The target is a DUF3219 family protein from Bacillaceae. Its binding site runs along an exposed beta strand and takes in a nearby helix and loop.

Target sequence: MVTEIYLDDYNLNITDYHEELNDELLFIRVDFKVTTEEYHDVTTLLYKGIFNLKVPDRDIECKVNIQEYSTSITNLYEKGQVGHFRLTLRKIEE

Starting minibinder, 63 residues: QNPLSERMRLEKDEKGQYWITLRFKPNDEDNLEILRQFIKLLERLPDMSDEEQVEEVRKILAQ

In silico complex, binder last:
């Protein structure tokens, strides 16, 4: 079970992991939780749009971009709230 | 016209939780601006109740 990935140097502890080959294109979907304290770091990371993805448990290292970004509706700035995020990444060719 | 309306959707899961999804088009030059507008929306939502957040997203989708 994959429990972490890296987008560039940023470590994400993930709660769900899925790989799919669709017409020879690799897609990776990850779910993760973001606390109020992590929110700005995560949104700053997303502005980059393109990453070197590392998935140590799968021995994967490749360049990806963002296909889809999902978040649950919740008041992330109230104490004790945790946002649920889903990120769908597509492998891009060098 | 709001560029988010074409790229964003509001979904309700089986538990009743609402989700906002933003989809990017491959090689679209507008992707960064769309992402910027989405993040600005996310920065406004914390001041709203869950119901107000859903209504705000629906307003954007109707544009």
């Amino acid at each position: 079970m994959v429990t972490e990935i890296y987008l560039d140097d940023y470590n994400l502890n993930i709660t769900d992991y899925h790989e799919e080959l669709n017409d020879e294109l690799l897609f990776i979907r990850v779910d993760f939780k973001v606390t109020t304290e992590e929110y700005h770091d995560v949104t700053t990371l997303l502005y980059k749009g393109i990453f070197n993805l590392k998935v140590p448990d799968r021995d994967i290292e490749c360049k990806v971009n963002i296909q889809e970004y999902s978040t649950s509706i919740t008041n992330l700035y109230e104490k004790g709230q945790v946002g649920h995020f889903r990120l769908t990444l597509r492998k891009i060719e060098e | 016209q709001n560029p988010l309306s074409e790229r964003m959707r509001l979904e309700k899961d089986e538990k009743g939780q609402y989700w906002i999804t933003l989809r990017f088009k491959p090689n679209d030059e507008d992707n960064l601006e769309i992402l910027r507008q989405f993040i600005k929306l996310l920065e406004r939502l914390p001041d709203m109740s869950d119901e107000e957040q859903v209504e705000e997203v629906r307003k954007i989708l109707a544009q």

The binder pairs its second strand with that target strand and lays its second helix against the target's helix. All structures and binding effects here are computed, not observed. Each mutant is built on and compared with the best design so far, called the template.

Quick check on R9P: predicted gain, loss, or wash? A large loss. R9, on the binder's first strand, forms a salt bridge with target E68, and the mutant has no reliably modelled binding position. Proline removes both the charge and a backbone hydrogen bond donor, so the strand itself may suffer.

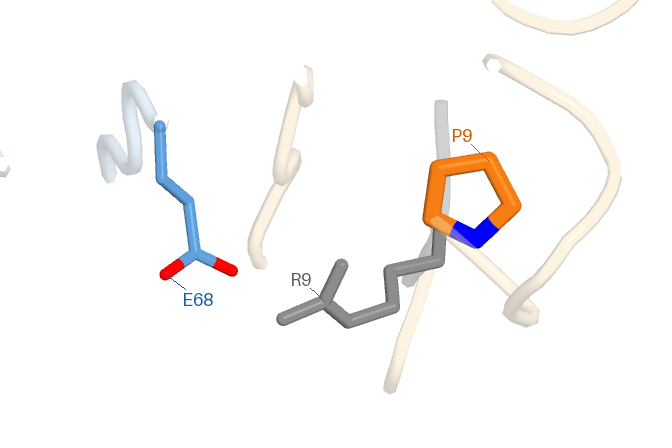
R9P beside target E68, with the old side chain gray, the new one orange and the target blue. Each close-up shows one of several predicted models, with close polar atoms joined by dashes; a bond that most other predictions lack is treated as absent in the text.

Does W19L make the modelled association less stable? Yes, much less. W19, on the binder's pairing strand, lies across target S70, T71, S72 and H84. With leucine there, the binder cannot be placed with confidence, which suggests that a small branched side chain poorly replaces the flat ring.

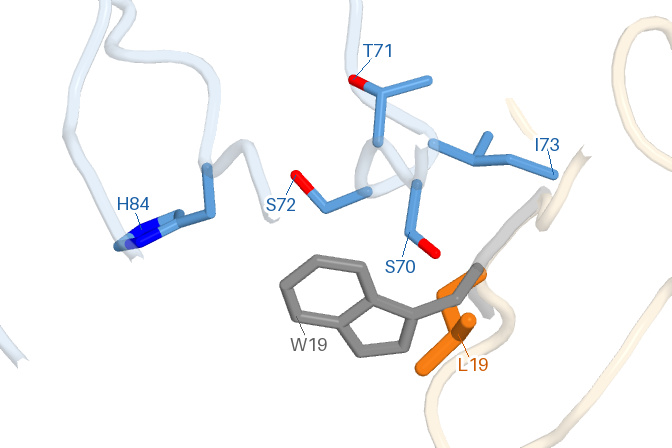
W19L laid onto the earlier design's pose, with target S70, T71, S72, I73 and H84.

Verdict on W19T+F38L? Predicted to be highly detrimental. The binder gives up the same tryptophan along with a second-helix ring that rests on target Y69, and no convincing complex emerges. Either swap, or both, could be responsible.

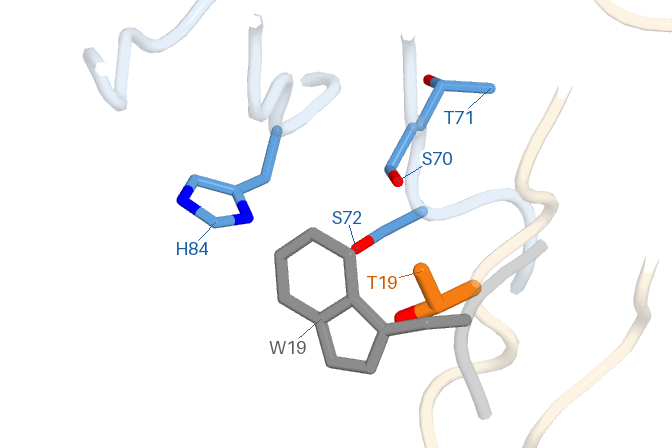
W19T with target S70, T71, S72 and H84.

Is W19Q+T21N a gain, a loss, or a wash? A predicted loss. On the pairing strand, N21 keeps threonine's hydrogen bond to target S70 but not its contact with E68. Binder Q19 only grazes target T71, S72 and I73, while binder Q17 slips off S72. Thinner coverage of the target strand is a plausible cause.

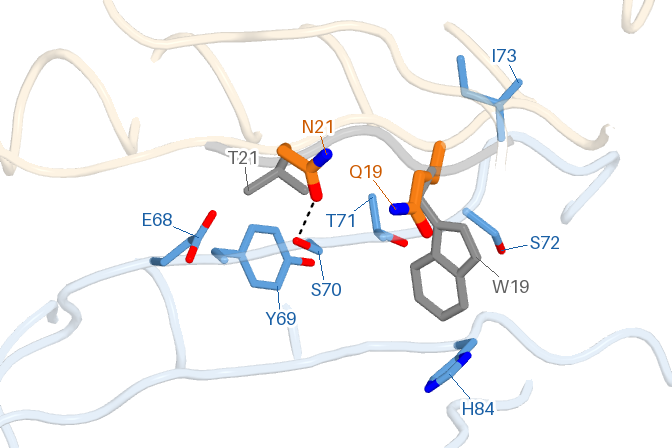
W19Q+T21N with target E68 through I73 and H84.

Does L42Q+E43R destabilize the predicted complex? No, it becomes more stable, and this mutant is the new template. On the second helix, Q42 keeps leucine's packing against target Y39, adds a backbone-mediated hydrogen bond there, and both touches and hydrogen-bonds to target Y69. Where E43 hardly reached Y39, R43 hydrogen-bonds to target T43 and T44. Long polar side chains seem to suit this hydroxyl-rich patch, though the swaps share the credit.

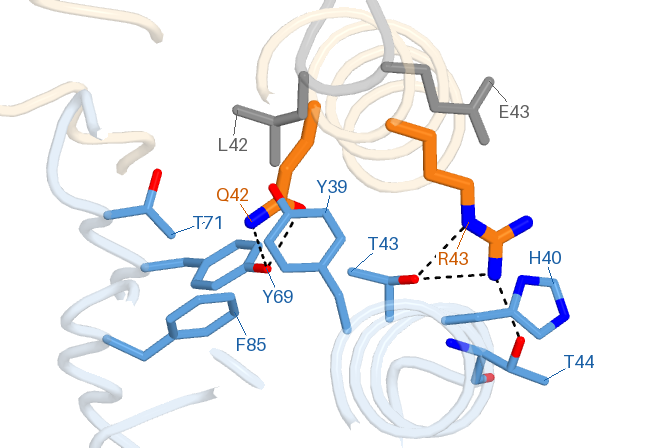
L42Q+E43R among target Y39, H40, T43, T44 and Y69.

What is the verdict on F24L+Q42W? Detrimental to predicted binding. L24, on the pairing strand, holds its backbone pairing with target Q67 but stops packing against it. Binder W42 touches target Y39, V42, T43, L46 and F85 and hydrogen-bonds to Y39, yet glutamine's bond to target Y69 is gone. The extra packing apparently fails to cover the losses.

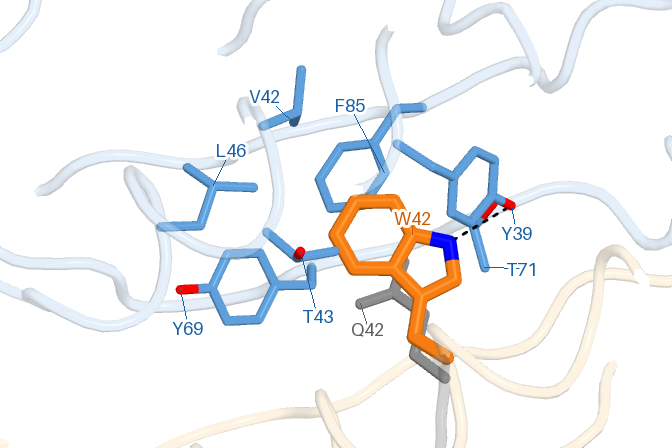
Q42W among target Y39, V42, T43, L46, Y69 and F85.

And F24L alone: gain, loss, or wash? A predicted gain, so it joins the template. Leucine keeps the contact with target I66 and the backbone bonds to Q67, shedding the ring's packing on Q67. These contacts don't explain the improvement, but the result points to Q42W as the liability in the previous mutant.

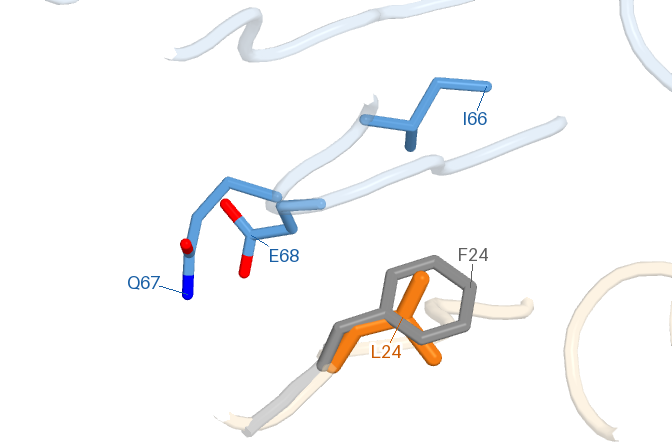
F24L beside target I66, Q67 and E68.

Does I39V loosen the modelled association? Yes. I39, on the second helix, sits against target L46 and Y47, whereas the shorter valine touches T43 and Y47. Binder R36 also loses its hydrogen bond to the backbone of Y47. Isoleucine's extra carbon may help seat one helix against the other.

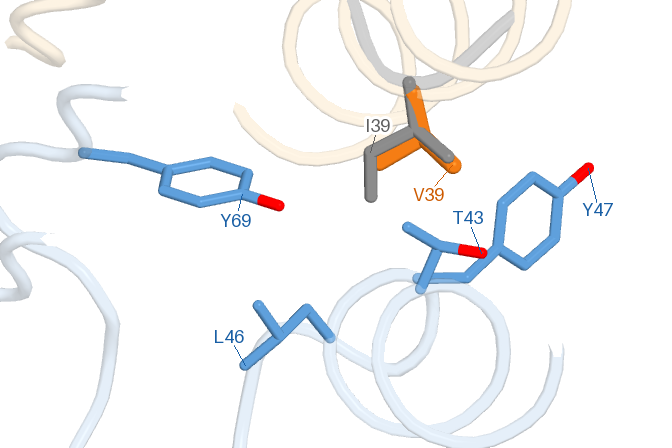
I39V with target T43, L46, Y47 and Y69.

Verdict on L24F+L35V? Detrimental, as computed. Restoring F24 brings back packing on target Q67, while binder position 35, on the second helix, trades target I66 for L46 and Y47. The salt bridge from binder R23 to target E68 disappears, as does binder R36's hydrogen bond to Y47. Because L24F undoes an earlier gain, valine's own effect is unclear.

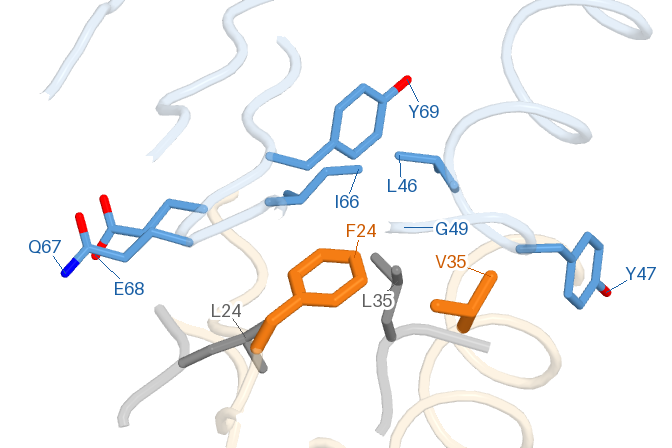
L24F+L35V with target L46, Y47, I66 and Q67.

Quick sanity check on I20R: gain, loss, or wash? A predicted wash, so the template stays. This pairing-strand residue loses its packing on target I73 but keeps its backbone bond to T71. That bond needs no particular side chain, which may explain why such a big chemical change is tolerated.

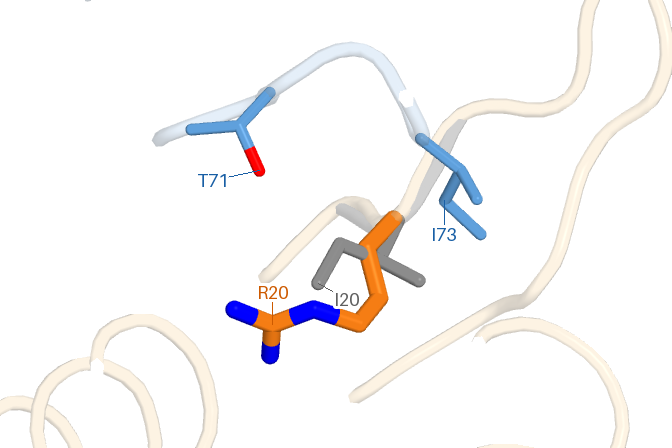
I20R beside target T71 and I73.

Does R36W+D50Y make the association less stable? No, predicted stability is about the same, and neither swap is kept. W36 still leans on target Y47 but lacks arginine's hydrogen bond to its backbone. On the binder's third helix, Y50 touches target I73 and bonds to N75, much as aspartate does. The larger rings appear to add little overall.

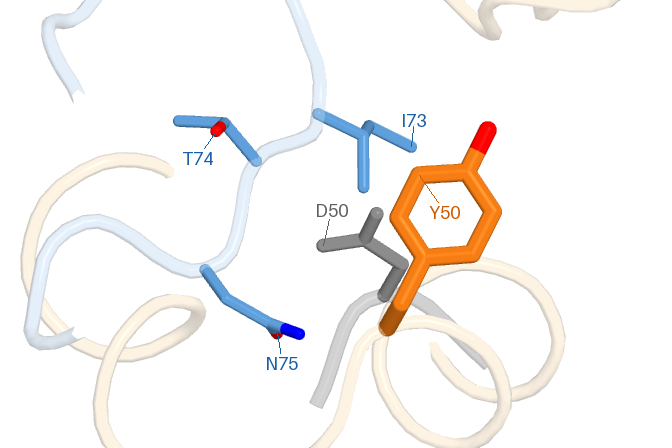
D50Y with target I73, T74 and N75.

The verdict on W19F+P46V? Predicted to be beneficial, and both swaps enter the template. F19 keeps a flat ring over target T71 and S72, though it no longer reaches S70 or H84. At the end of the second helix, V46 retains proline's contacts with target Y39 and L76 and adds Y77, while neighboring binder D47 gains a backbone hydrogen bond to target N75. A closer fit to the loop may help, but neither swap is tested alone.

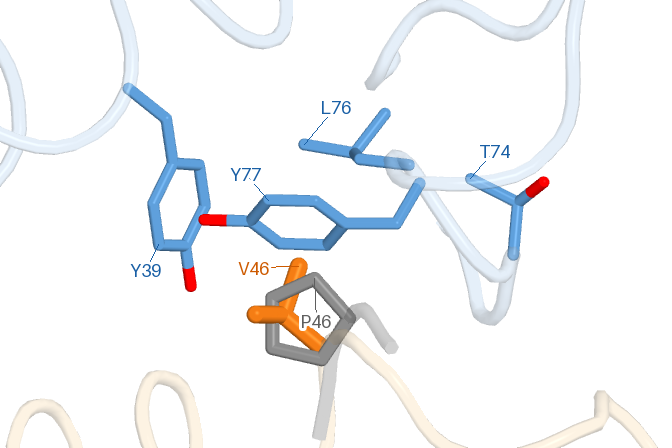
P46V with target Y39, T74, L76 and Y77.

Does L10I+Q53Y come out as a gain, a loss, or a wash? A predicted loss. On the first strand, I10 packs against target I73, which leucine only brushed. On the third helix, Y53 keeps contact with I73 but forfeits glutamine's hydrogen bond to the backbone of target T74. That bond may be worth more than the added packing.

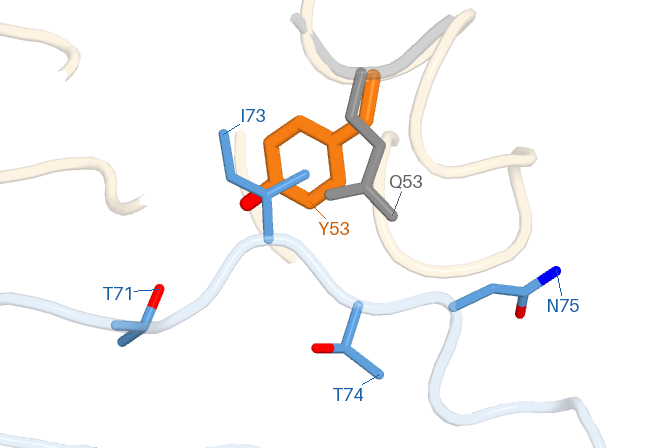
Q53Y with target T71, I73, T74 and N75.

Is the modelled complex less stable with R23T? No, it is about as stable, and the template is unchanged. On the pairing strand, arginine's salt bridge to target E68 becomes a hydrogen bond from threonine. Binder R9 picks up a salt bridge to the same glutamate, which may compensate.

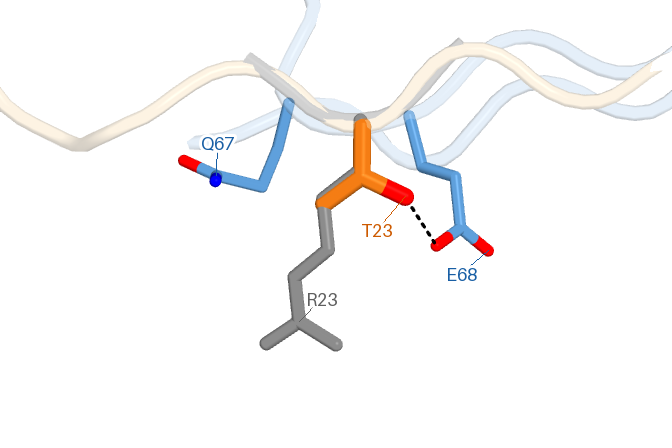
R23T beside target Q67 and E68.

Verdict on R36M+F38W? Strongly detrimental in the prediction. Both second-helix positions keep their packing partners, target Y47 and Y69 respectively, but methionine cannot supply arginine's hydrogen bond. Binder L24 also loses a backbone bond to target Q67. Since R36W gave up the same arginine bond in a neutral mutant, crowding by W38 is a reasonable but unproven suspect.

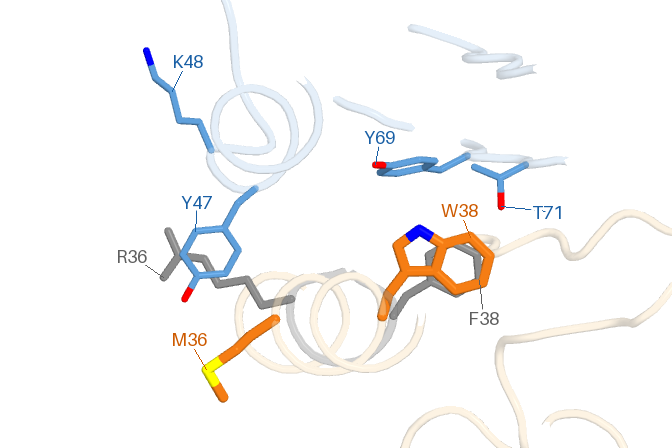
R36M+F38W with target Y47, K48, Y69 and T71.

Gain, loss, or wash for F19W+Q42P? A large predicted loss. W19 regains target S70 and H84, but P42 abandons the hydrogen bonds to target Y39 and Y69 and touches Y77 instead. Earlier templates accommodated W19, so proline, which also tends to distort helices, is the likelier main cause.

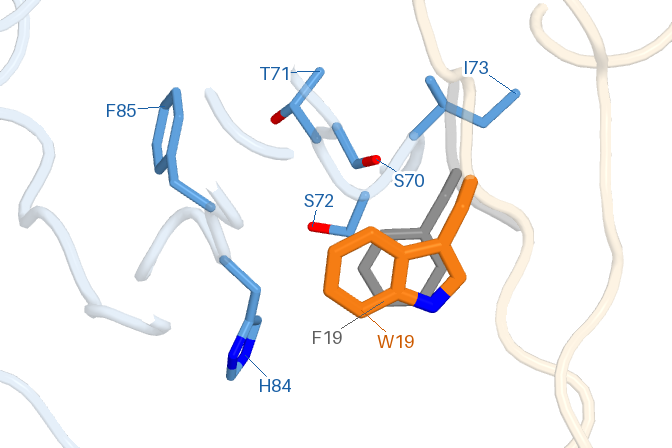
F19W with target S70 through I73, H84 and F85.

The best design overall is the W19F+P46V mutant, which also carries F24L, L42Q and E43R. It is predicted to bind far better than the start, with a confidently modelled interface.

Final sequence: QNPLSERMRLEKDEKGQYFITLRLKPNDEDNLEILRQFIKLQRRLVDMSDEEQVEEVRKILAQ

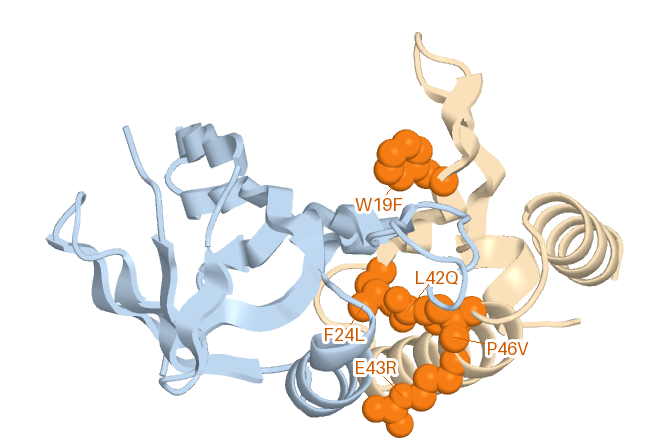
The final complex, with the target pale blue, the binder pale orange and side chains that differ from the start as orange spheres.

So what does this target want? The predictions favor a strand whose backbone pairs, through binder positions 18, 20, 22 and 24, with target I73, T71, Y69 and Q67. Along it they prefer an aromatic ring at 19 and leucine over phenylalanine at 24, while tolerating arginine at 20 and threonine at 23.

On the binder's second helix, the favored combination is F38 against target Y69, I39 against target L46 and Y47, and the polar pair Q42 and R43 bonding to the target's tyrosines and threonines. Binder V46, D47, D50 and Q53 meet the target loop with compact packing and hydrogen bonds involving the backbone.

The predictions disfavor proline at binder position 9, leucine at 19, valine at 39 and tryptophan at 42. Less certainly, because the swaps came in pairs, they also argue against other nonaromatic residues at 19, proline at 42, tryptophan at 38 and tyrosine at 53.